# Fitting a nanobody to the strands of Veg

An exposed β-sheet poses an awkward chemical problem. Its nonpolar patches lie among charged side chains and backbone groups, so a binder must cover the former without depriving the latter of partners. The site considered here, on the bacterial Veg protein, mixes valines with lysines and glutamates, and the binder is a nanobody.

Target sequence: MKNSLSEIRKKIEAHLGEKVRVRANKGRKKIEEKYGVLEETYPCLFTVKIVEAGHKVSYSYAELLTREVEVELCSTRQKIL

Starting nanobody: QVQLVESGGGLVQAGGSLRLSCAASGFTGPIYAWWWYRQAPGKEREWVAAISVSDGSTWYADSVKGRFTISRDNAKNTVYLQMNSLKPEDTAVYYCNVNARRPSGGVGDYWGQGTQVTVSA

The predicted pose of the binder on its target:
């Protein structure tokens, strides 16, 4: 079955408040990993409060679908998508 | 009705110590994480330390590693920041911040009013 944006949003919402590791492709083959807390969801994006910087960063659900961004629960090591 | 109340700030000489507290009340859902930030005059607010409720993991800004310790008391919904080897550069208003479940659903971001820490040379 195809993943809709609303299905992805529901998966993220199930884990709000949990600690995650976010791996993001920043282009030019630069991969960044950061730890944070899943904070909020919006229709097309979600936010993570990043531990090291203390800032909120947004990621789109489309970035999860294309695997430009991966989100892994620290507690279970399970990827959300 | 939700409150975060910081305490323990004050004036201290360089090399001294202070212990900050932040007590949470009025929350109807669980707190997921506690954060400390600080803001010096004329500067942007910067992150200092964090603790996750789920696994007790702690994180620190490089400028305070080895000198500051964050801890919490589960029974009292209170977080602490033990600040040792204080420097004049640590002078700032220190803010408590929590991530907690909102009554309407989702995770809210809540701030205290701050407590002043002044470190004299």

All structures and binding outcomes below come from computation, not from experiment. Residues are numbered sequentially along each chain, without an antibody numbering scheme. Each mutant is built from, and compared with, the best design so far, called the template.

At the outset, the nanobody's W35, W47 and W59 gather around target V51, while its CDR3 loop reaches target L16, E39, E40 and K49.

## D109->W

Binder D109, in CDR3, forms a salt bridge with target K49 but lies near the like charge of target E39. For the D109->W mutant, the predicted strength of binding shrinks. The model finds no reliable pose. Tryptophan removes the repulsion, but the lost salt bridge or the added bulk may cost more.

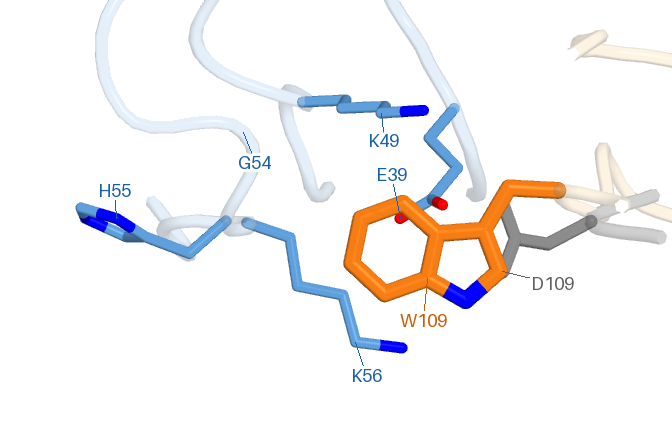
D109->W near target E39, K49 and K56, with the old side chain gray, the new one orange and target residues blue. The close-ups each come from a single predicted structure, whose polar contacts are dashed; the description keeps to bonds found in a majority of the models.

## S52->M

Binder S52, in CDR2, makes no lasting contact with the target. Consider S52->M, which improves predicted binding greatly. Methionine lies against target K19, V37 and V51, while binder W35 gains target G54 and binder W47 gains target A53. The long nonpolar chain probably fills space that serine leaves empty; even lysine offers a hydrocarbon stem to rest on. This mutant becomes the template.

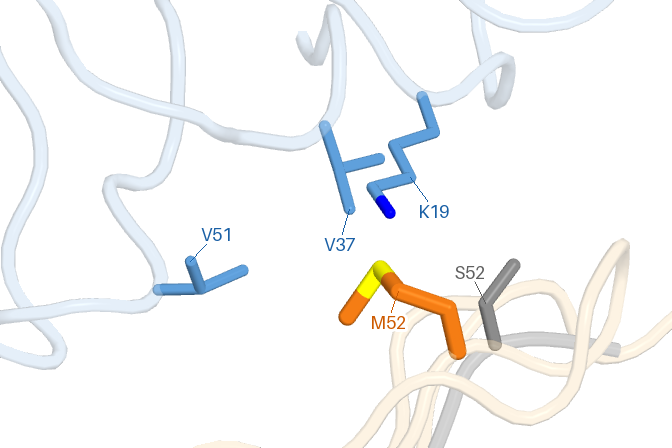
S52->M with target K19, V37 and V51.

## Y32->N/S57->F/V107->M

Binder Y32 in CDR1 rests on target G17, S57 in CDR2 hydrogen-bonds to target K19, and V107 in CDR3 touches target L16 and E39. In predicted binding, the three mutations make the nanobody far inferior to the template.

N32 hydrogen-bonds to the target G17 backbone and M107 adds contact with G17, but F57 finds no steady partner. Among other shifts, binder Y37 loses its hydrogen bond to target K49. Lost polar contacts may outweigh the gains, although no single mutation can be blamed.

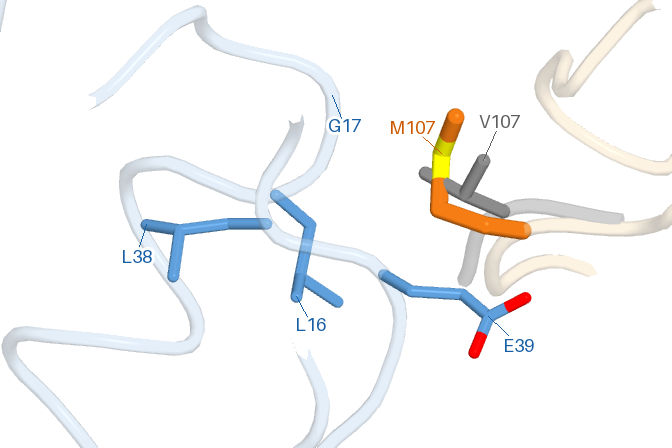
V107->M with target L16, G17, L38 and E39.

## A33->V/D55->E

Binder A33 in CDR1 grazes target V37, and D55 in CDR2 forms a salt bridge with target K19. With A33->V/D55->E, binding would probably be severely compromised.

V33 now presses on target V37, and E55 keeps the salt bridge. However, binder M52 loses target V51, and binder Y37 loses its hydrogen bond to target K49. Enlarging these side chains may displace neighbors that already fit.

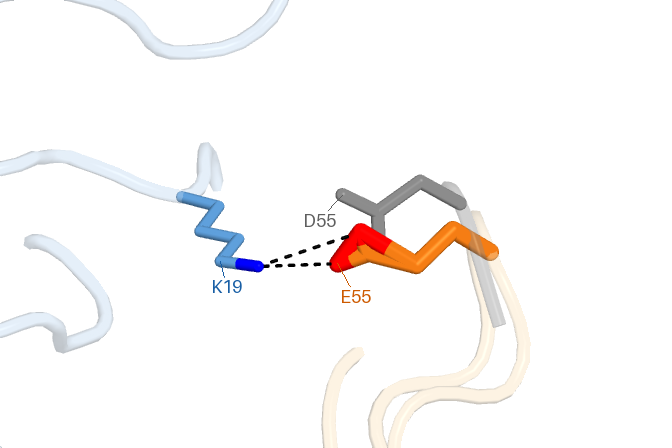
D55->E with target K19.

## Y32->N/D55->E/N99->L

Binder Y32 touches target G17, D55 pairs with target K19, and N99 in CDR3 hydrogen-bonds to target E39. For this triple mutant, the predicted strength of binding grows.

N32 bonds to the target G17 backbone and leans on K19, while L99 lies across target V37, E39 and K49. E55 has no steady contact. Binder W35 gains a hydrogen bond to the target V51 backbone, and binder M52 reaches target Y35. Leucine plausibly suits a patch made of valine and the stems of charged residues, but its contribution is not isolated. All three mutations enter the template.

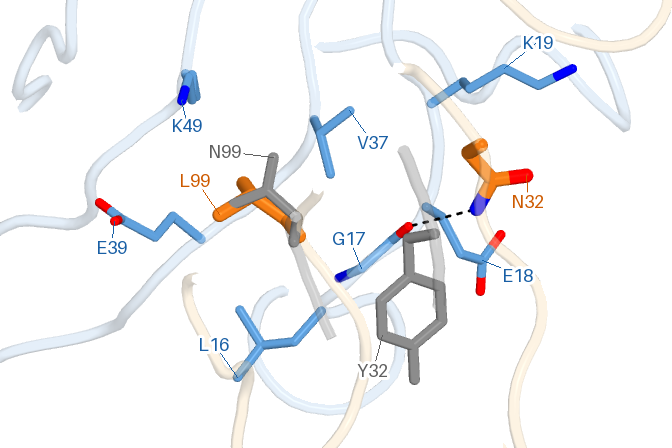
N99->L and Y32->N with target G17, K19, V37, E39 and K49.

## A50->P

Binder A50, at the start of CDR2, now touches target V51. Consider A50->P, which is predicted to worsen binding sharply. Proline keeps that contact, and binder E55 even gains a salt bridge with target K19, so the contacts do not explain the loss. Proline lacks an amide hydrogen and may disturb the nanobody's own strand.

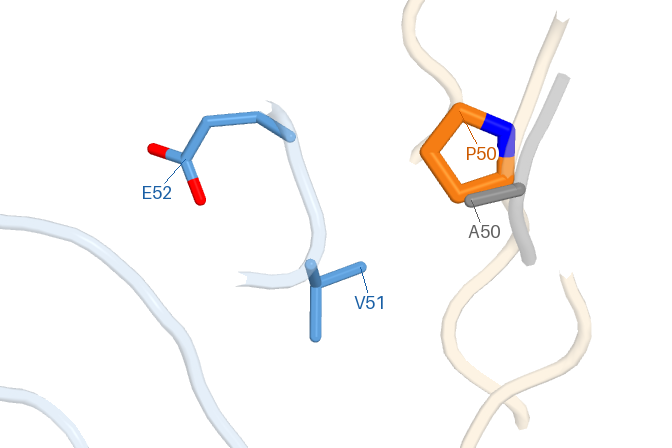
A50->P with target V51 and E52.

## W59->T

Binder W59, in CDR2, covers target Y35, V51 and E52. In modelled binding, W59->T leaves the nanobody far inferior to the template. No dependable pose emerges. A small, polar threonine presumably cannot replace the broad indole surface that spans these residues.

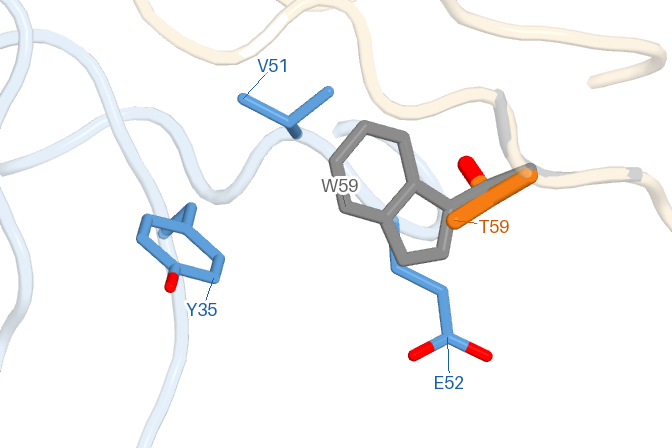
W59->T laid onto the template's pose, with target Y35, V51 and E52.

## N32->F

Binder N32 hydrogen-bonds to the target G17 backbone and touches K19. If N32->F were made, binding would probably be badly compromised. The nanobody adopts a different pose, with F32 against target V51 and E52. Phenylalanine cannot supply asparagine's hydrogen bond, which may help fix the orientation. Bulk alone is a weaker explanation, since tyrosine sat beside G17 in earlier templates.

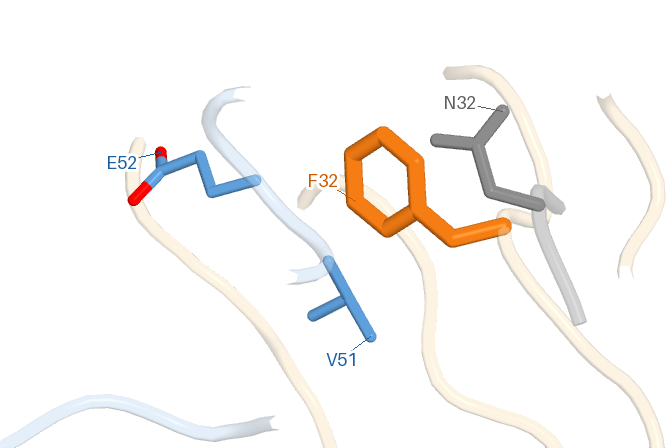
N32->F with target V51 and E52, the template laid onto the mutant's pose.

## S57->F/V107->M

In the current template, binder S57 has no steady partner, while V107 touches target L16 and E39. For the S57->F/V107->M mutant, predicted binding strengthens.

F57 meets the ring of target Y35, and M107 extends over target L16, G17 and E39. Binder A33 gains target V51, and binder E55 and D109 form salt bridges with target K19 and K49, respectively. Both mutations enter the template.

The same pair appeared in the unfavorable Y32->N/S57->F/V107->M mutant, which differs from this design only in having D55 and N99. Context therefore matters: here, phenylalanine apparently finds an aromatic partner without costing a serine hydrogen bond.

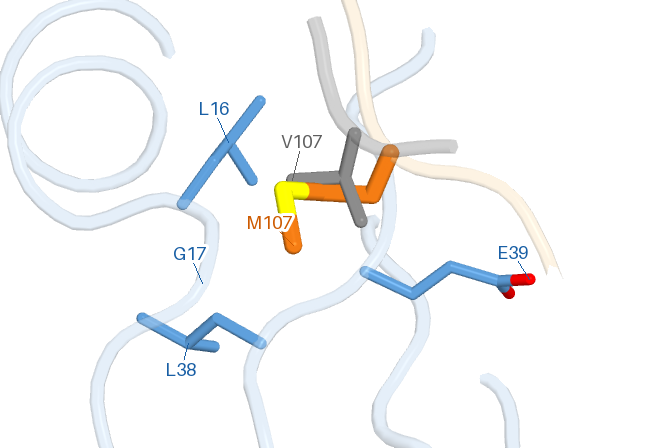
V107->M with target L16, G17, L38 and E39.

## N32->Q/M52->I/L99->I

Binder N32 bonds to the target G17 backbone, M52 touches target K19 and Y35, and L99 spans target V37, E39 and K49. Consider these three conservative mutations, which together weaken predicted binding greatly.

I52 keeps methionine's partners, but Q32 loses the backbone bond, I99 loses target E39, and binder A33 loses target V51. Similar chemistry seems insufficient when length and branching change.

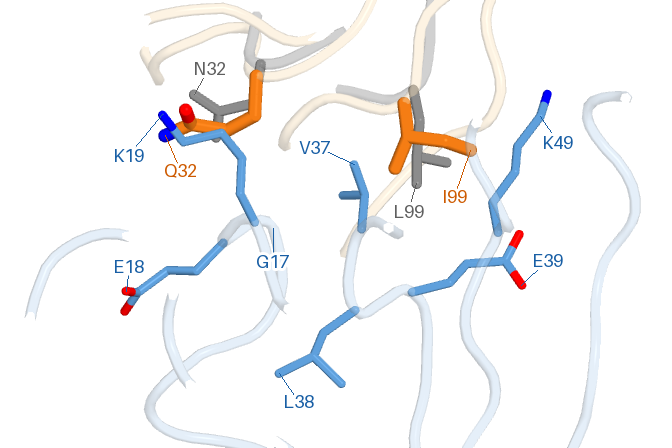
L99->I and N32->Q with target G17, K19, V37, E39 and K49.

## F57->Y/N97->Q

Binder F57 lies against target Y35, and N97 in CDR3 hydrogen-bonds to target K49. In predicted binding, F57->Y/N97->Q puts the nanobody on par with the template. Both contacts survive, probably because the ring and the amide are preserved. The template is unchanged.

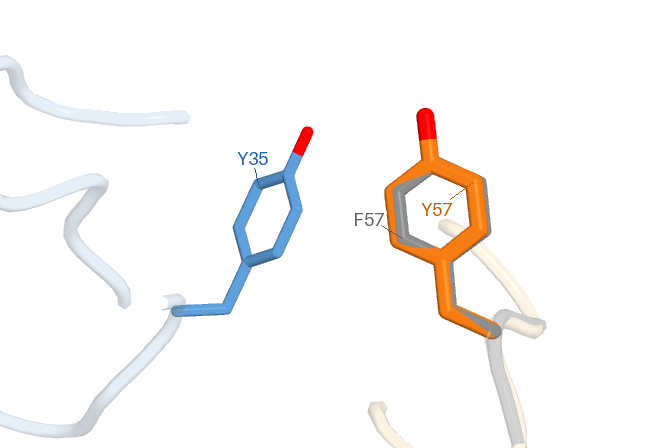
F57->Y with target Y35.

## N32->S/L99->E/R101->Y

Binder N32 and R101, the latter in CDR3, hydrogen-bond to the target backbone at G17 and L16, respectively, while L99 covers target V37, E39 and K49. With all three replaced, binding would probably be severely compromised. The model settles on no trustworthy pose. Both backbone bonds are at risk, and E99 would bring negative charge near target E39, but these effects cannot be separated.

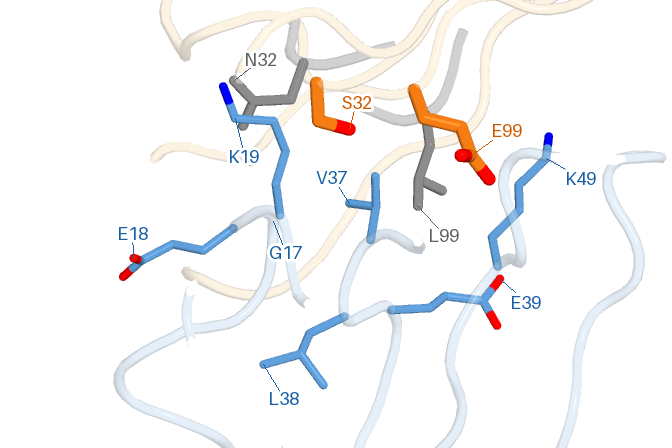
L99->E and N32->S laid onto the template's pose, with target G17, K19, V37, E39 and K49.

## W35->V/R101->H/D109->I

Binder W35, in CDR1, touches target K49, V51 and G54 and bonds to the V51 backbone. R101 bonds to the target L16 backbone, and D109 pairs with target K49 and K56. For this mutant, the predicted strength of binding falls steeply.

No convincing pose remains. Valine lacks the indole, histidine lacks arginine's reach, and isoleucine cannot form salt bridges; any of these could be responsible.

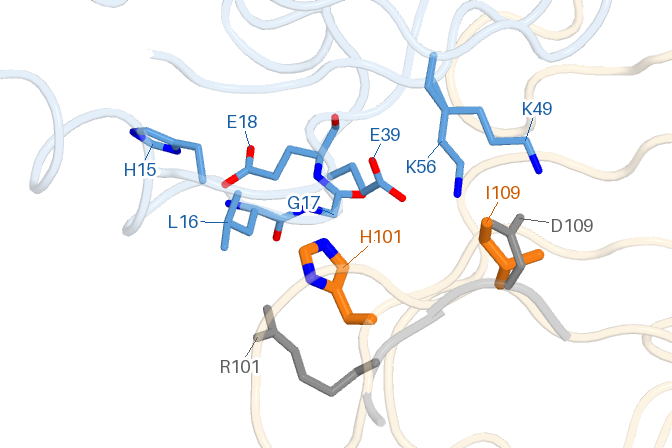
D109->I and R101->H laid onto the template's pose, with target L16, E39, K49 and K56.

## M52->L

Binder M52 rests against target K19 and Y35. Consider M52->L, which leaves predicted binding about the same. Leucine keeps both partners, although binder A33 loses target V51. The position appears to need nonpolar bulk more than sulfur. The template retains methionine.

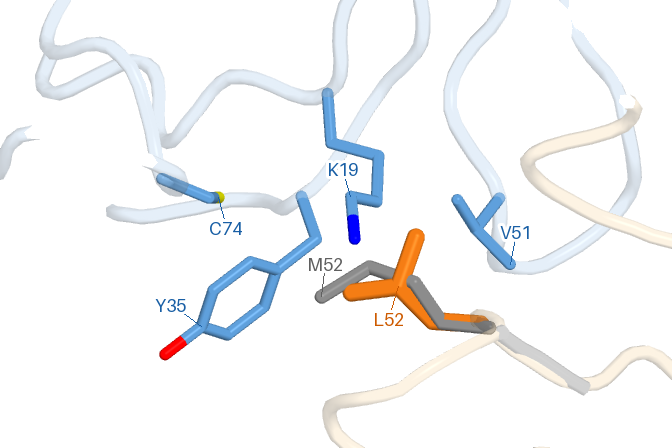
M52->L with target K19, Y35 and V51.

## N32->T/L99->I

Binder N32 sits at target G17 and K19, and L99 at target V37, E39 and K49. In modelled binding, N32->T/L99->I makes the nanobody far inferior to the template.

The pose changes: T32 bonds to the target V51 backbone, and I99 moves to target K19, Y35 and V51. Both new residues branch close to the backbone and may fit the previous arrangement poorly.

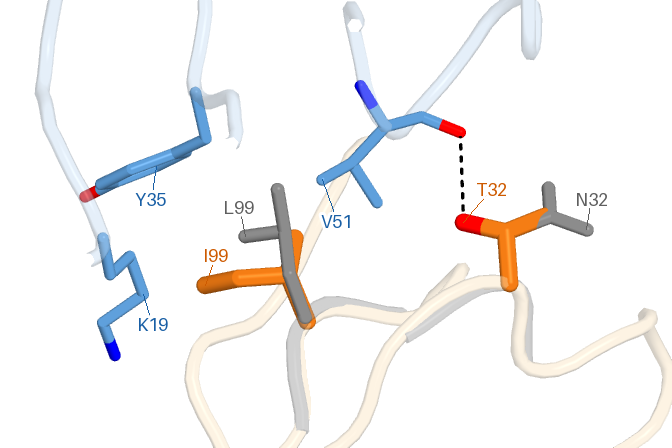
L99->I and N32->T with target K19, Y35 and V51, the template laid onto the mutant's pose.

## N32->L/S54->G/E55->D

Binder N32 bonds to the target G17 backbone, S54 in CDR2 brushes target K19, and E55 forms a salt bridge with that lysine. If these mutations were made, binding would probably be greatly compromised.

The prediction yields no reliable pose. Leucine resembles asparagine in shape but cannot make its hydrogen bond, and glycine may loosen CDR2. Aspartate at 55 paired with target K19 in an earlier template, making it a less obvious cause.

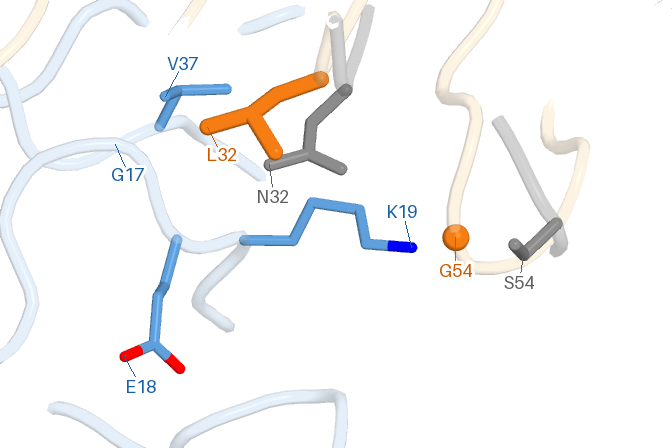
N32->L and S54->G laid onto the template's pose, with target G17, E18, K19 and V37.

## The resulting design

The best design carries Y32->N/S52->M/D55->E/S57->F/N99->L/V107->M. It is predicted to bind far better than the starting nanobody, with a confidently modelled interface.

Final nanobody: QVQLVESGGGLVQAGGSLRLSCAASGFTGPINAWWWYRQAPGKEREWVAAIMVSEGFTWYADSVKGRFTISRDNAKNTVYLQMNSLKPEDTAVYYCNVLARRPSGGMGDYWGQGTQVTVSA

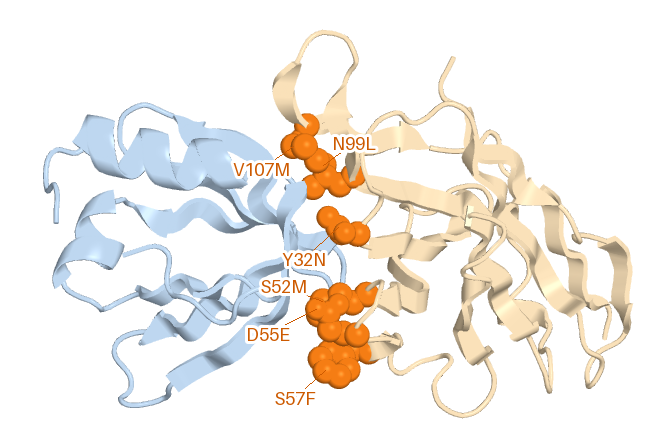
The whole final complex, with the target pale blue, the nanobody pale orange and side chains that differ from the start as orange spheres.

## What Veg asks of a binder

The predictions favor broad nonpolar coverage around target V51 and Y35, supplied by binder W35 and W59, methionine or leucine at 52, and an aromatic ring at 57. Single mutations support the roles of 52 and 59 most directly. Binder L99 over target V37 and M107 beside target L16 extend this coverage, though each is tested only alongside other mutations.

Around that surface, the predictions favor well-placed polar partners: binder N32 and R101 for the target backbone at G17 and L16, an amide at 97 for target K49, and acidic residues at 55 and 109 for target K19 and for K49 and K56, respectively.

They disfavor proline at binder position 50, shrinking W59 to threonine, and trading D109 for a hydrophobic residue. Every mutant that replaces N32 or L99 also fares much worse in the model, even with close chemical relatives, although most carry several changes. Added contact alone is a poor guide, and a mutation is best judged together with the neighbors that position it.